The target is the replication initiator A N-terminal domain-containing protein from Bacillota.

Target sequence: MQNNIFIPYKADTAVPPYLPFPRFLIPLALSNDAKVLYTLLFDRAGISKENGFIETDGTVRLYFTVQEAKEKLHRSRQVTTRAFQELERSGLIVRRKQGLGRPAVITLRIPAGKED

Starting minibinder: MSRVERALEELRRRTEEYARRLIDEKARAAAYYALIFIEAGGRELAGSIEELRRVAREVRRELRSIPPYALNPEVYEEFFRIAEDVLRRFE

Co-folded model of the target and the binder:
């Protein structure tokens, strides 16, 4: 059953599911874990919008826990926490506590510049 | 590991099983959003299964009053049924 887990990618092979990795991440001084984490958050942002998690000013509200991130990254909680801290420090996300017993809200941020 | 932590881990496992059977990605996300709310409240506010059950009821009441619920009410309600079943088993 598991003998041929991987096969050659051929012209008629269906594209496997993939995550939308933004190209702007590549040159940034972030760990690969942080870059993959941002990609997971970016993918979730589209889904959150479709589920109606949108502020009155149009900002998409994300909910994504350290535990879920740890599981999806397949990394330790410590590595995952550092990845979140890297993204916060760089300004690519903002995490806001919503009160006692409520999940934190994440705002995903995109580079503002287009030229240069 | 505490009984609350074990209950939350079981709830996550059951939610993942349920979510895998949902065809629509938006529906899957709804189940995970509900789970995230209970996990946040449970980890911060519940030291016993009784308290976790109270958290779950509060989360259900809050989520039923916001726009995202109306988009997938049957998914949220099935999640809450799963949560009730898990919590009863850990009583």
């Amino acid at each position: 059953m598991q003998n041929n887990i991987f096969i050659p990618y051929k012209a008629d092979t269906a594209v496997p599911p993939y995550l939308p990795f933004p190209r702007f991440l590549i040159p940034l001084a972030l760990s690969n874990d942080a870059k993959v984490l941002y990609t997971l958050l970016f993918d979730r942002a589209g889904i959150s919008k479709e589920n109606g998690f949108i502020e009155t000013d149009g900002t998409v509200r994300l909910y994504f826990t350290v535990q879920e991130a740890k599981e999806k990254l397949h990394r330790s909680r410590q590595v995952t926490t550092r990845a979140f801290q890297e993204l916060e420090r760089s300004g690519l996300i903002v995490r806001r506590k919503q009160g006692l017993g409520r999940p934190a809200v994440i705002t995903l941020r995109i580079p503002a510049g287009k030229e240069d | 590991m505490s009984r609350v932590e074990r209950a939350l881990e079981e709830l996550r496992r059951r939610t993942e099983e349920y979510a895998r059977r949902l065809i629509d990605e938006k529906a899957r996300a709804a189940a995970y959003y509900a789970l995230i709310f209970i996990e946040a409240g449970g980890r911060e506010l519940a030291g016993s299964i009784e308290e976790l059950r109270r958290v779950a009821r509060e989360v259900r009441r809050e989520l039923r009053s916001i726009p995202p619920y109306a988009l997938n009410p049957e998914v949220y309600e099935e999640f809450f049924r799963i949560a009730e079943d898990v919590l009863r088993r850990f009583e």

All structures here are modelled rather than measured, so read every effect on binding as a prediction.

We begin with the starting design as the template and apply E44Y. The binder's E44, in helix 2, rests against the target's L100 and G101 and hydrogen-bonds to the G101 backbone. With this mutation, the target is predicted to find the binder a looser partner. The variant cannot be placed reliably, but a bulky ring may be a poor substitute for a carboxylate that accepts a backbone hydrogen bond.

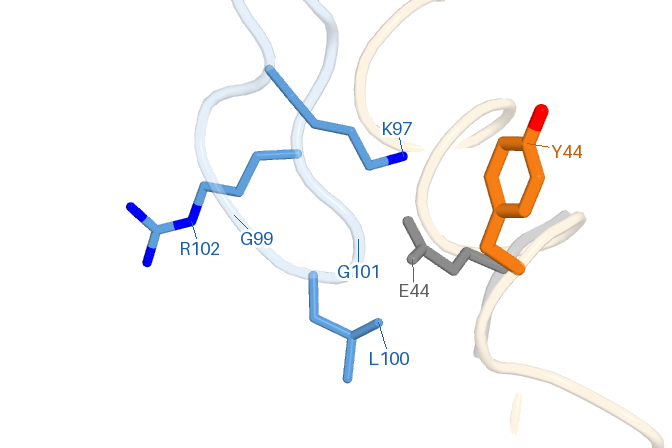
E44Y laid onto the template's pose, with the old side chain gray, the new one orange, and target K97, G99, L100, G101 and R102 blue. Here and below, any dashes link polar atoms that lie close in one sampled model; some don't hold up in repeat predictions, and the text doesn't count them.

G41S alters a helix 2 glycine whose backbone hydrogen-bonds to that of target G101. Set against the template, its computed binding is inferior. No dependable pose emerges; perhaps serine's hydroxyl is awkward where two backbones meet.

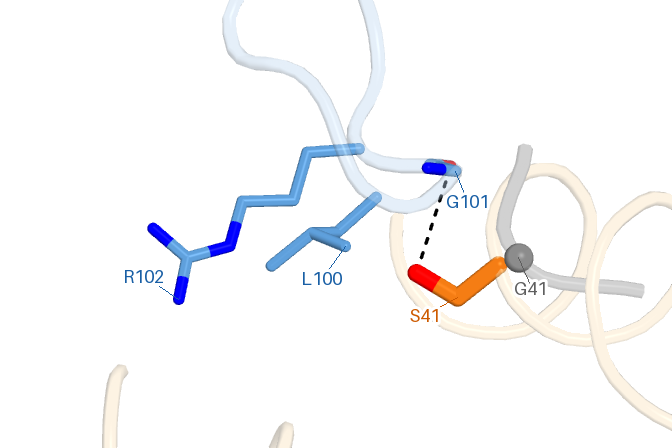
G41S beside target L100, G101 and R102.

The next step is R43S, at a helix 2 arginine that only grazes target Q67. The predicted verdict is that it destabilizes binding. The variant's placement is uncertain, and so slight an original contact does not explain the loss.

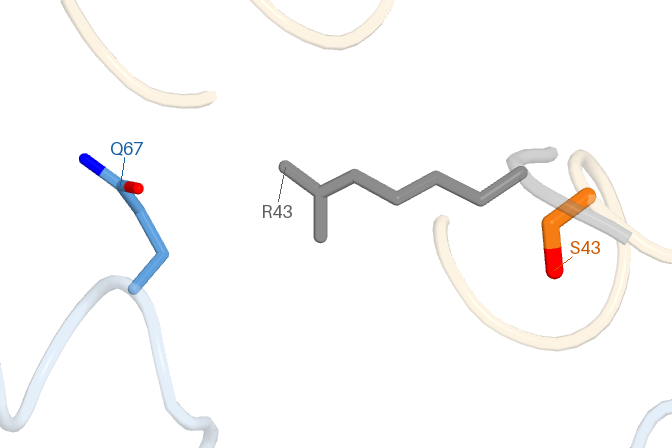
R43S with target Q67.

F37Y adds a hydroxyl to a helix 2 ring that lies against target Y63 and P103. Edited this way, the binder is expected to bind less strongly. Its contacts cannot be read with confidence, though a polar group may be costly to bury on this largely nonpolar patch.

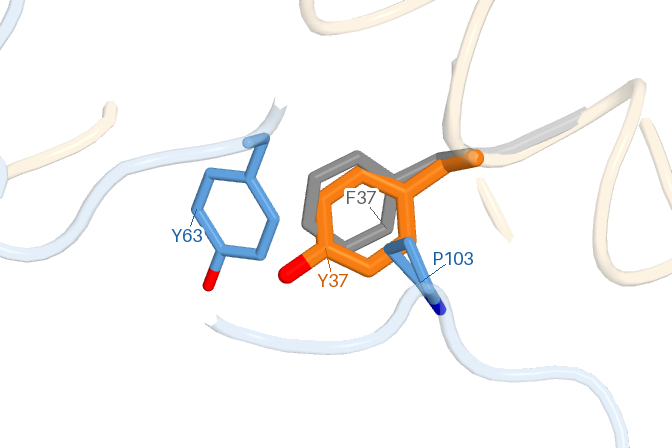
F37Y laid onto the template's pose, with target Y63 and P103.

Y32Q replaces a helix 2 tyrosine that has no consistent target contact. For this binder, modelled association is favored over the starting design, and it becomes the template. Q32 only brushes target E68, but the binder's neighboring Y33 now meets target L62 rather than N51, and hydrogen-bonds to the backbone of target Y63 rather than that of S48. Binder N72 also gains a hydrogen bond to target N51. The benefit may therefore be indirect.

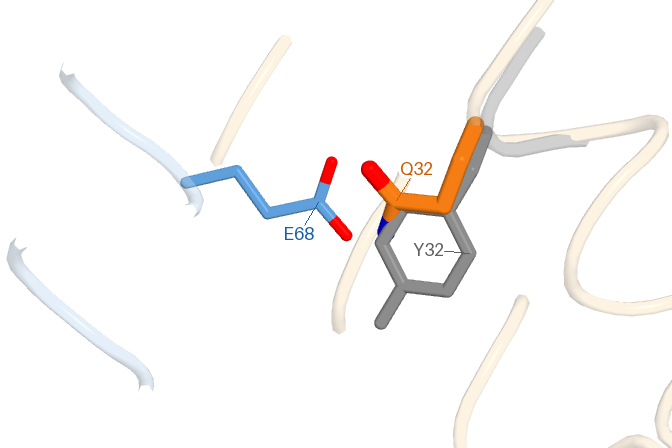
Y32Q near target E68.

E16D shortens a helix 1 glutamate that sits close to the like-charged target E71. The target is predicted to find this a far looser partner, so E16 stays. There is no trustworthy pose to explain why: aspartate keeps the charge, though its lower helix propensity may matter.

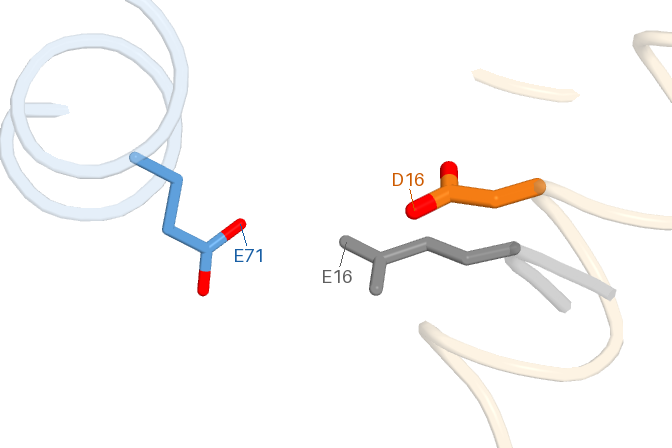
E16D with target E71.

I23G removes a side chain from the loop before helix 2, where the isoleucine makes no lasting target contact. Compared with the template, its predicted binding is far superior, and G23 is carried forward. Glycine makes no lasting contact either, so the interface offers no explanation. Its backbone freedom might let the loop turn with less strain.

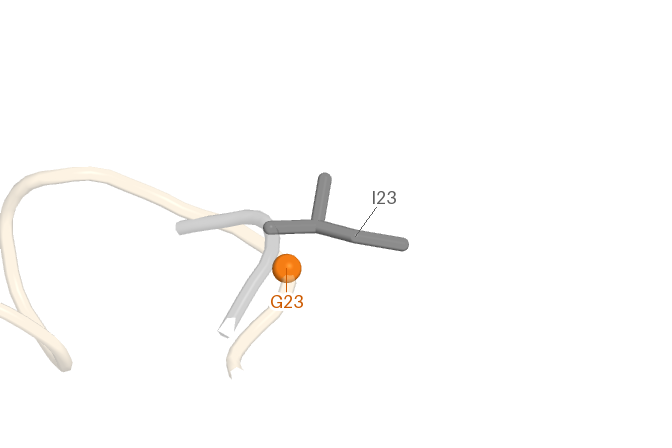
I23G in the binder's loop, with no target residue close enough to draw.

K26Q changes a helix 2 lysine that leans on target E50 and N51 and hydrogen-bonds to N51 through its backbone. The computed effect on binding is destabilizing, and lysine is retained. Q26 keeps those contacts and adds a hydrogen bond to the E50 backbone, but a salt bridge between binder E44 and target K97 disappears. Positive charge near E50 may be worth more than the added bond.

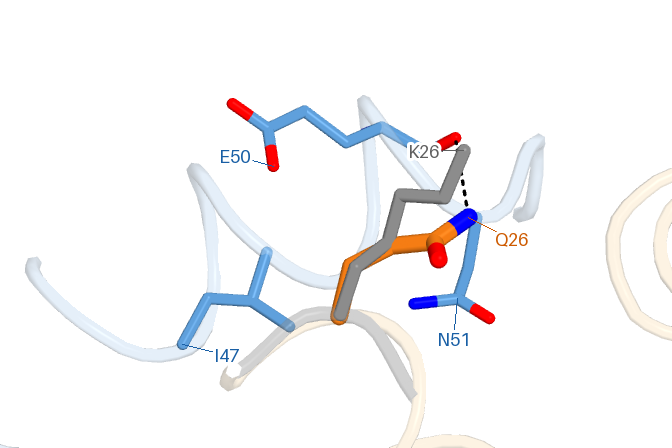
K26Q beside target I47, E50 and N51.

I38V trims a helix 2 residue with no steady partner on the target. So edited, the binder is expected to bind about as strongly, and the template is unchanged. Valine likewise finds no partner, which may explain the tolerance, although binder I66 loses touch with target F53.

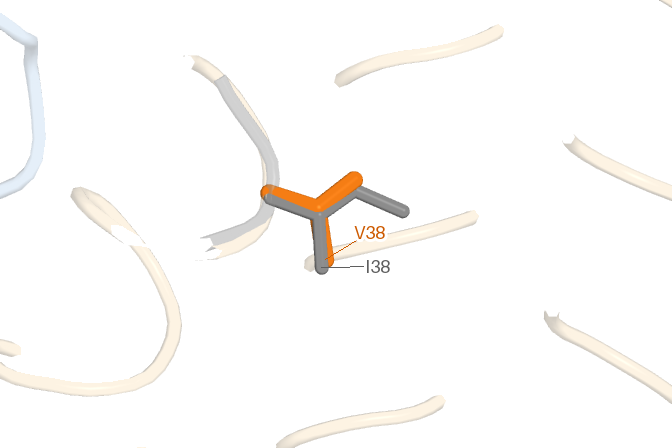
I38V, with no target residue close enough to draw.

I36W enlarges a helix 2 residue nestled among target Y63, T65 and P103. Predicted association is strongly disfavored relative to the template, which keeps I36. The model settles on no reliable arrangement, plausibly because tryptophan overfills the space.

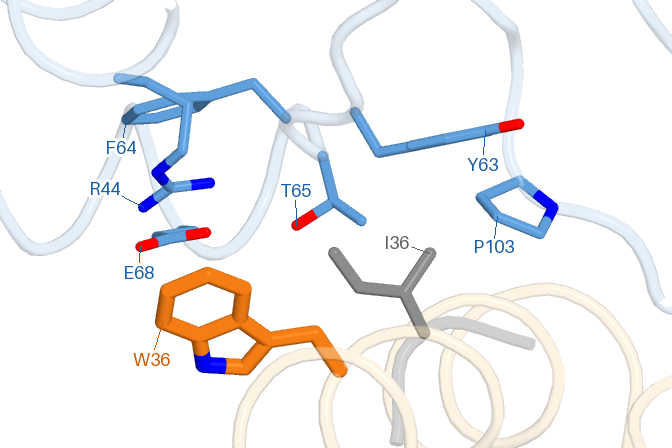
I36W among target R44, Y63, F64, T65, E68 and P103.

E62G acts on helix 3, where the glutamate forms a salt bridge with target R102. The modelled result is a much looser partner for the target, and the mutation is dropped. G62 has no persistent contact, while binder R12 now touches target Q67. Losing the charge pair probably hurts, and glycine may also weaken the helix.

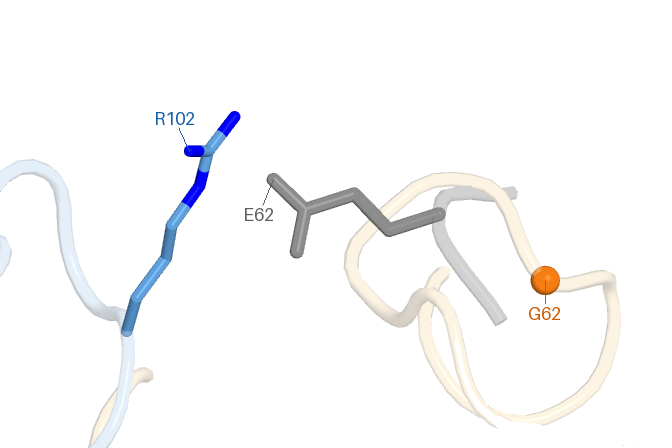
E62G with target R102.

A29V enlarges a helix 2 alanine that just reaches target I47 and N51. Set against the template, its computed binding is superior, and it becomes the new template. V29 sits against target R44 and I47, suggesting that its extra methyl groups fill space that alanine leaves empty.

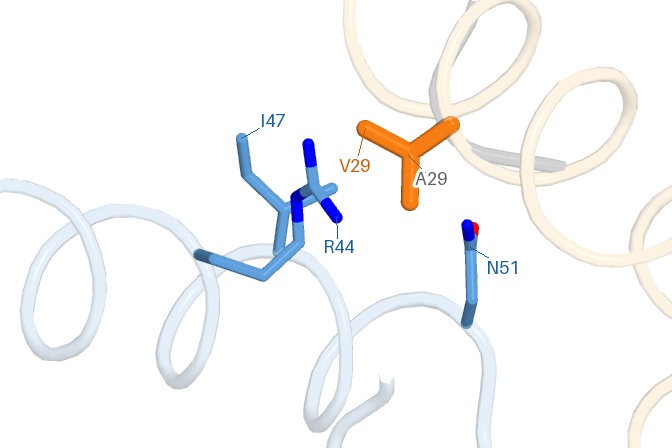
A29V beside target R44, I47 and N51.

F37S returns to the binder's ring on target Y63 and P103. The prediction is a large destabilization of binding, so F37 stays. Serine only skims target G101 and P103, and binder Y33 loses its packing against target R44 and S48 and its hydrogen bond to S48. Together with F37Y, this suggests a need for a large, wholly nonpolar side chain.

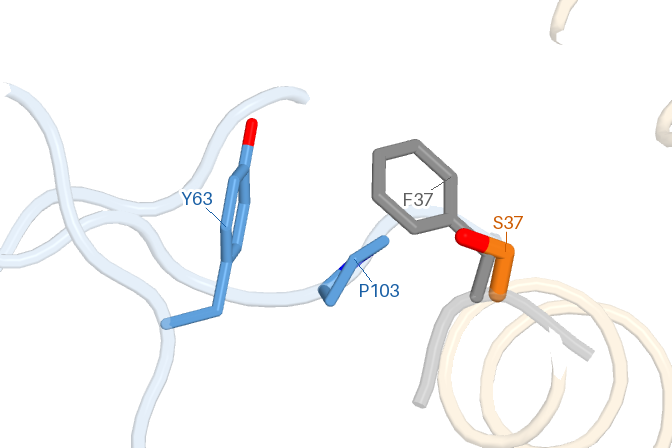
F37S with target Y63 and P103.

G41A adds a methyl group where the binder's backbone pairs with target G101. With it, the binder is predicted to bind about as strongly, and the template keeps glycine. A41 preserves the hydrogen bond and rests on G101; binder Q32 gains a hydrogen bond to target E68, while binder A40 loses contact with target R102. A methyl seems to fit, so serine's trouble may be its hydroxyl, though that step uses an earlier template.

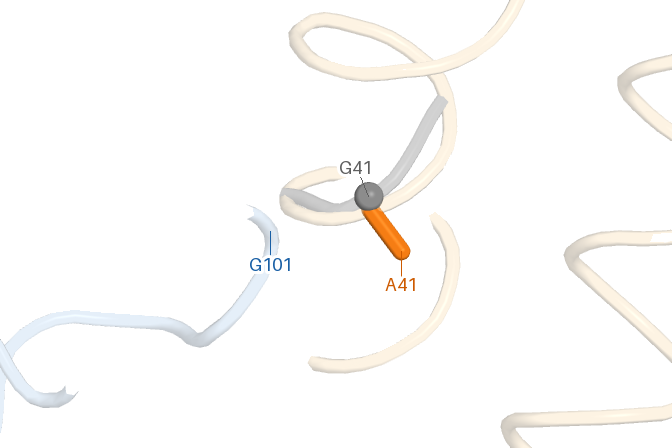
G41A beside target G101.

K26D reverses the charge of the binder lysine, which now rests on target E50 and bonds through its backbone to N51. Modelled association is disfavored relative to the template, so K26 remains. Aspartate keeps the backbone bond but loses the E50 contact, and gains elsewhere do not compensate. As with K26Q, removing positive charge near E50 is a plausible cause.

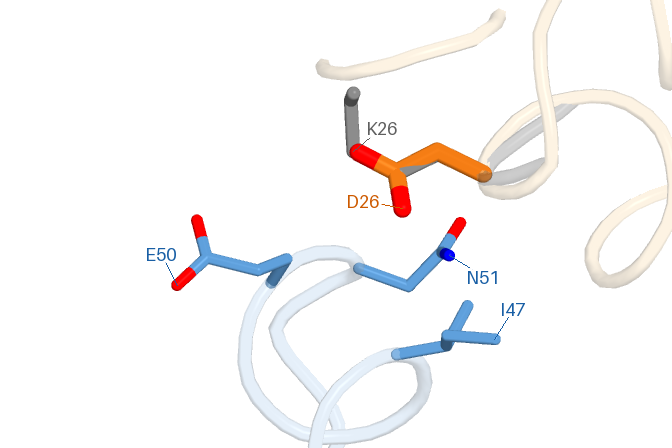
K26D with target I47, E50 and N51.

A30Q lengthens a helix 2 residue in light contact with target N51. The target is expected to find this variant a looser partner, and A30 is kept. Q30 still only grazes N51. Binder I66 and A70 gain contacts with target G52 and N51 respectively, but binder P68 leaves target G52 and F53, and binder N72 loses its hydrogen bond to N51. The longer side chain may displace the region around helix 4.

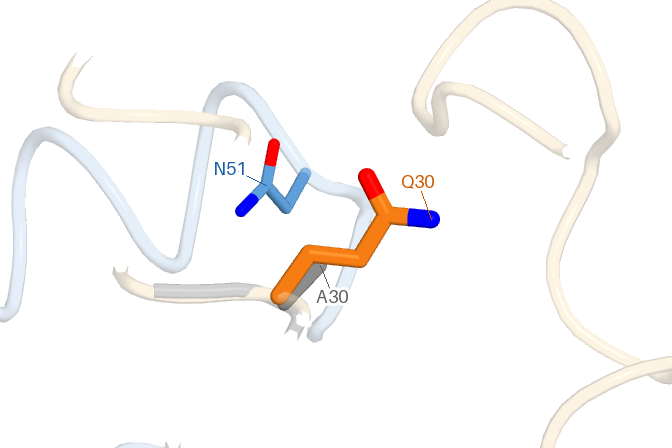
A30Q near target N51.

The best design in the series carries I23G+A29V+Y32Q and is predicted to bind far better than the start, in a confidently modelled complex.

Its sequence: MSRVERALEELRRRTEEYARRLGDEKARVAAQYALIFIEAGGRELAGSIEELRRVAREVRRELRSIPPYALNPEVYEEFFRIAEDVLRRFE

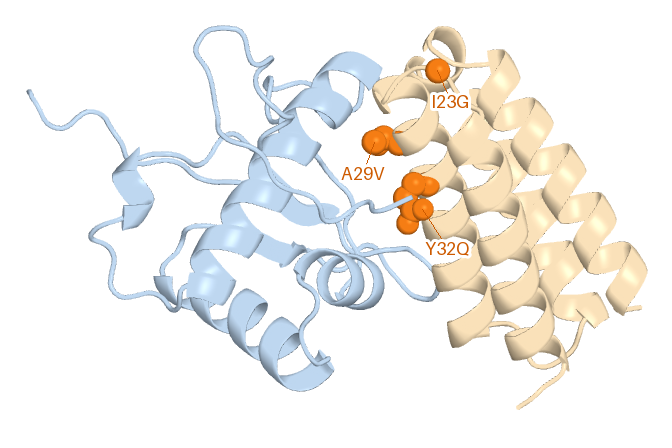
The whole final complex, with the target pale blue, the binder pale orange and side chains that differ from the start as orange spheres.

The predictions favor an interface carried by the binder's helix 2. It wants well-sized nonpolar side chains: valine at 29 against target R44 and I47, and isoleucine at 36 with phenylalanine at 37 against target Y63 and P103. Binder Y33, never varied here, packs and hydrogen-bonds between them, and glutamine is preferred to tyrosine at 32. Glycine or alanine suits position 41, where the backbone meets target G101.

Around this center, the models favor lysine at 26 near target E50, glutamate at 44 for target K97 and G101, and glutamate at 62 for target R102. They also prefer the binder's G23, E16 and R43, for reasons the contacts leave open. They argue against tryptophan at 36, glutamine at 30, hydroxyl groups at 37 or 41, and giving up the charges at 26, 44 or 62.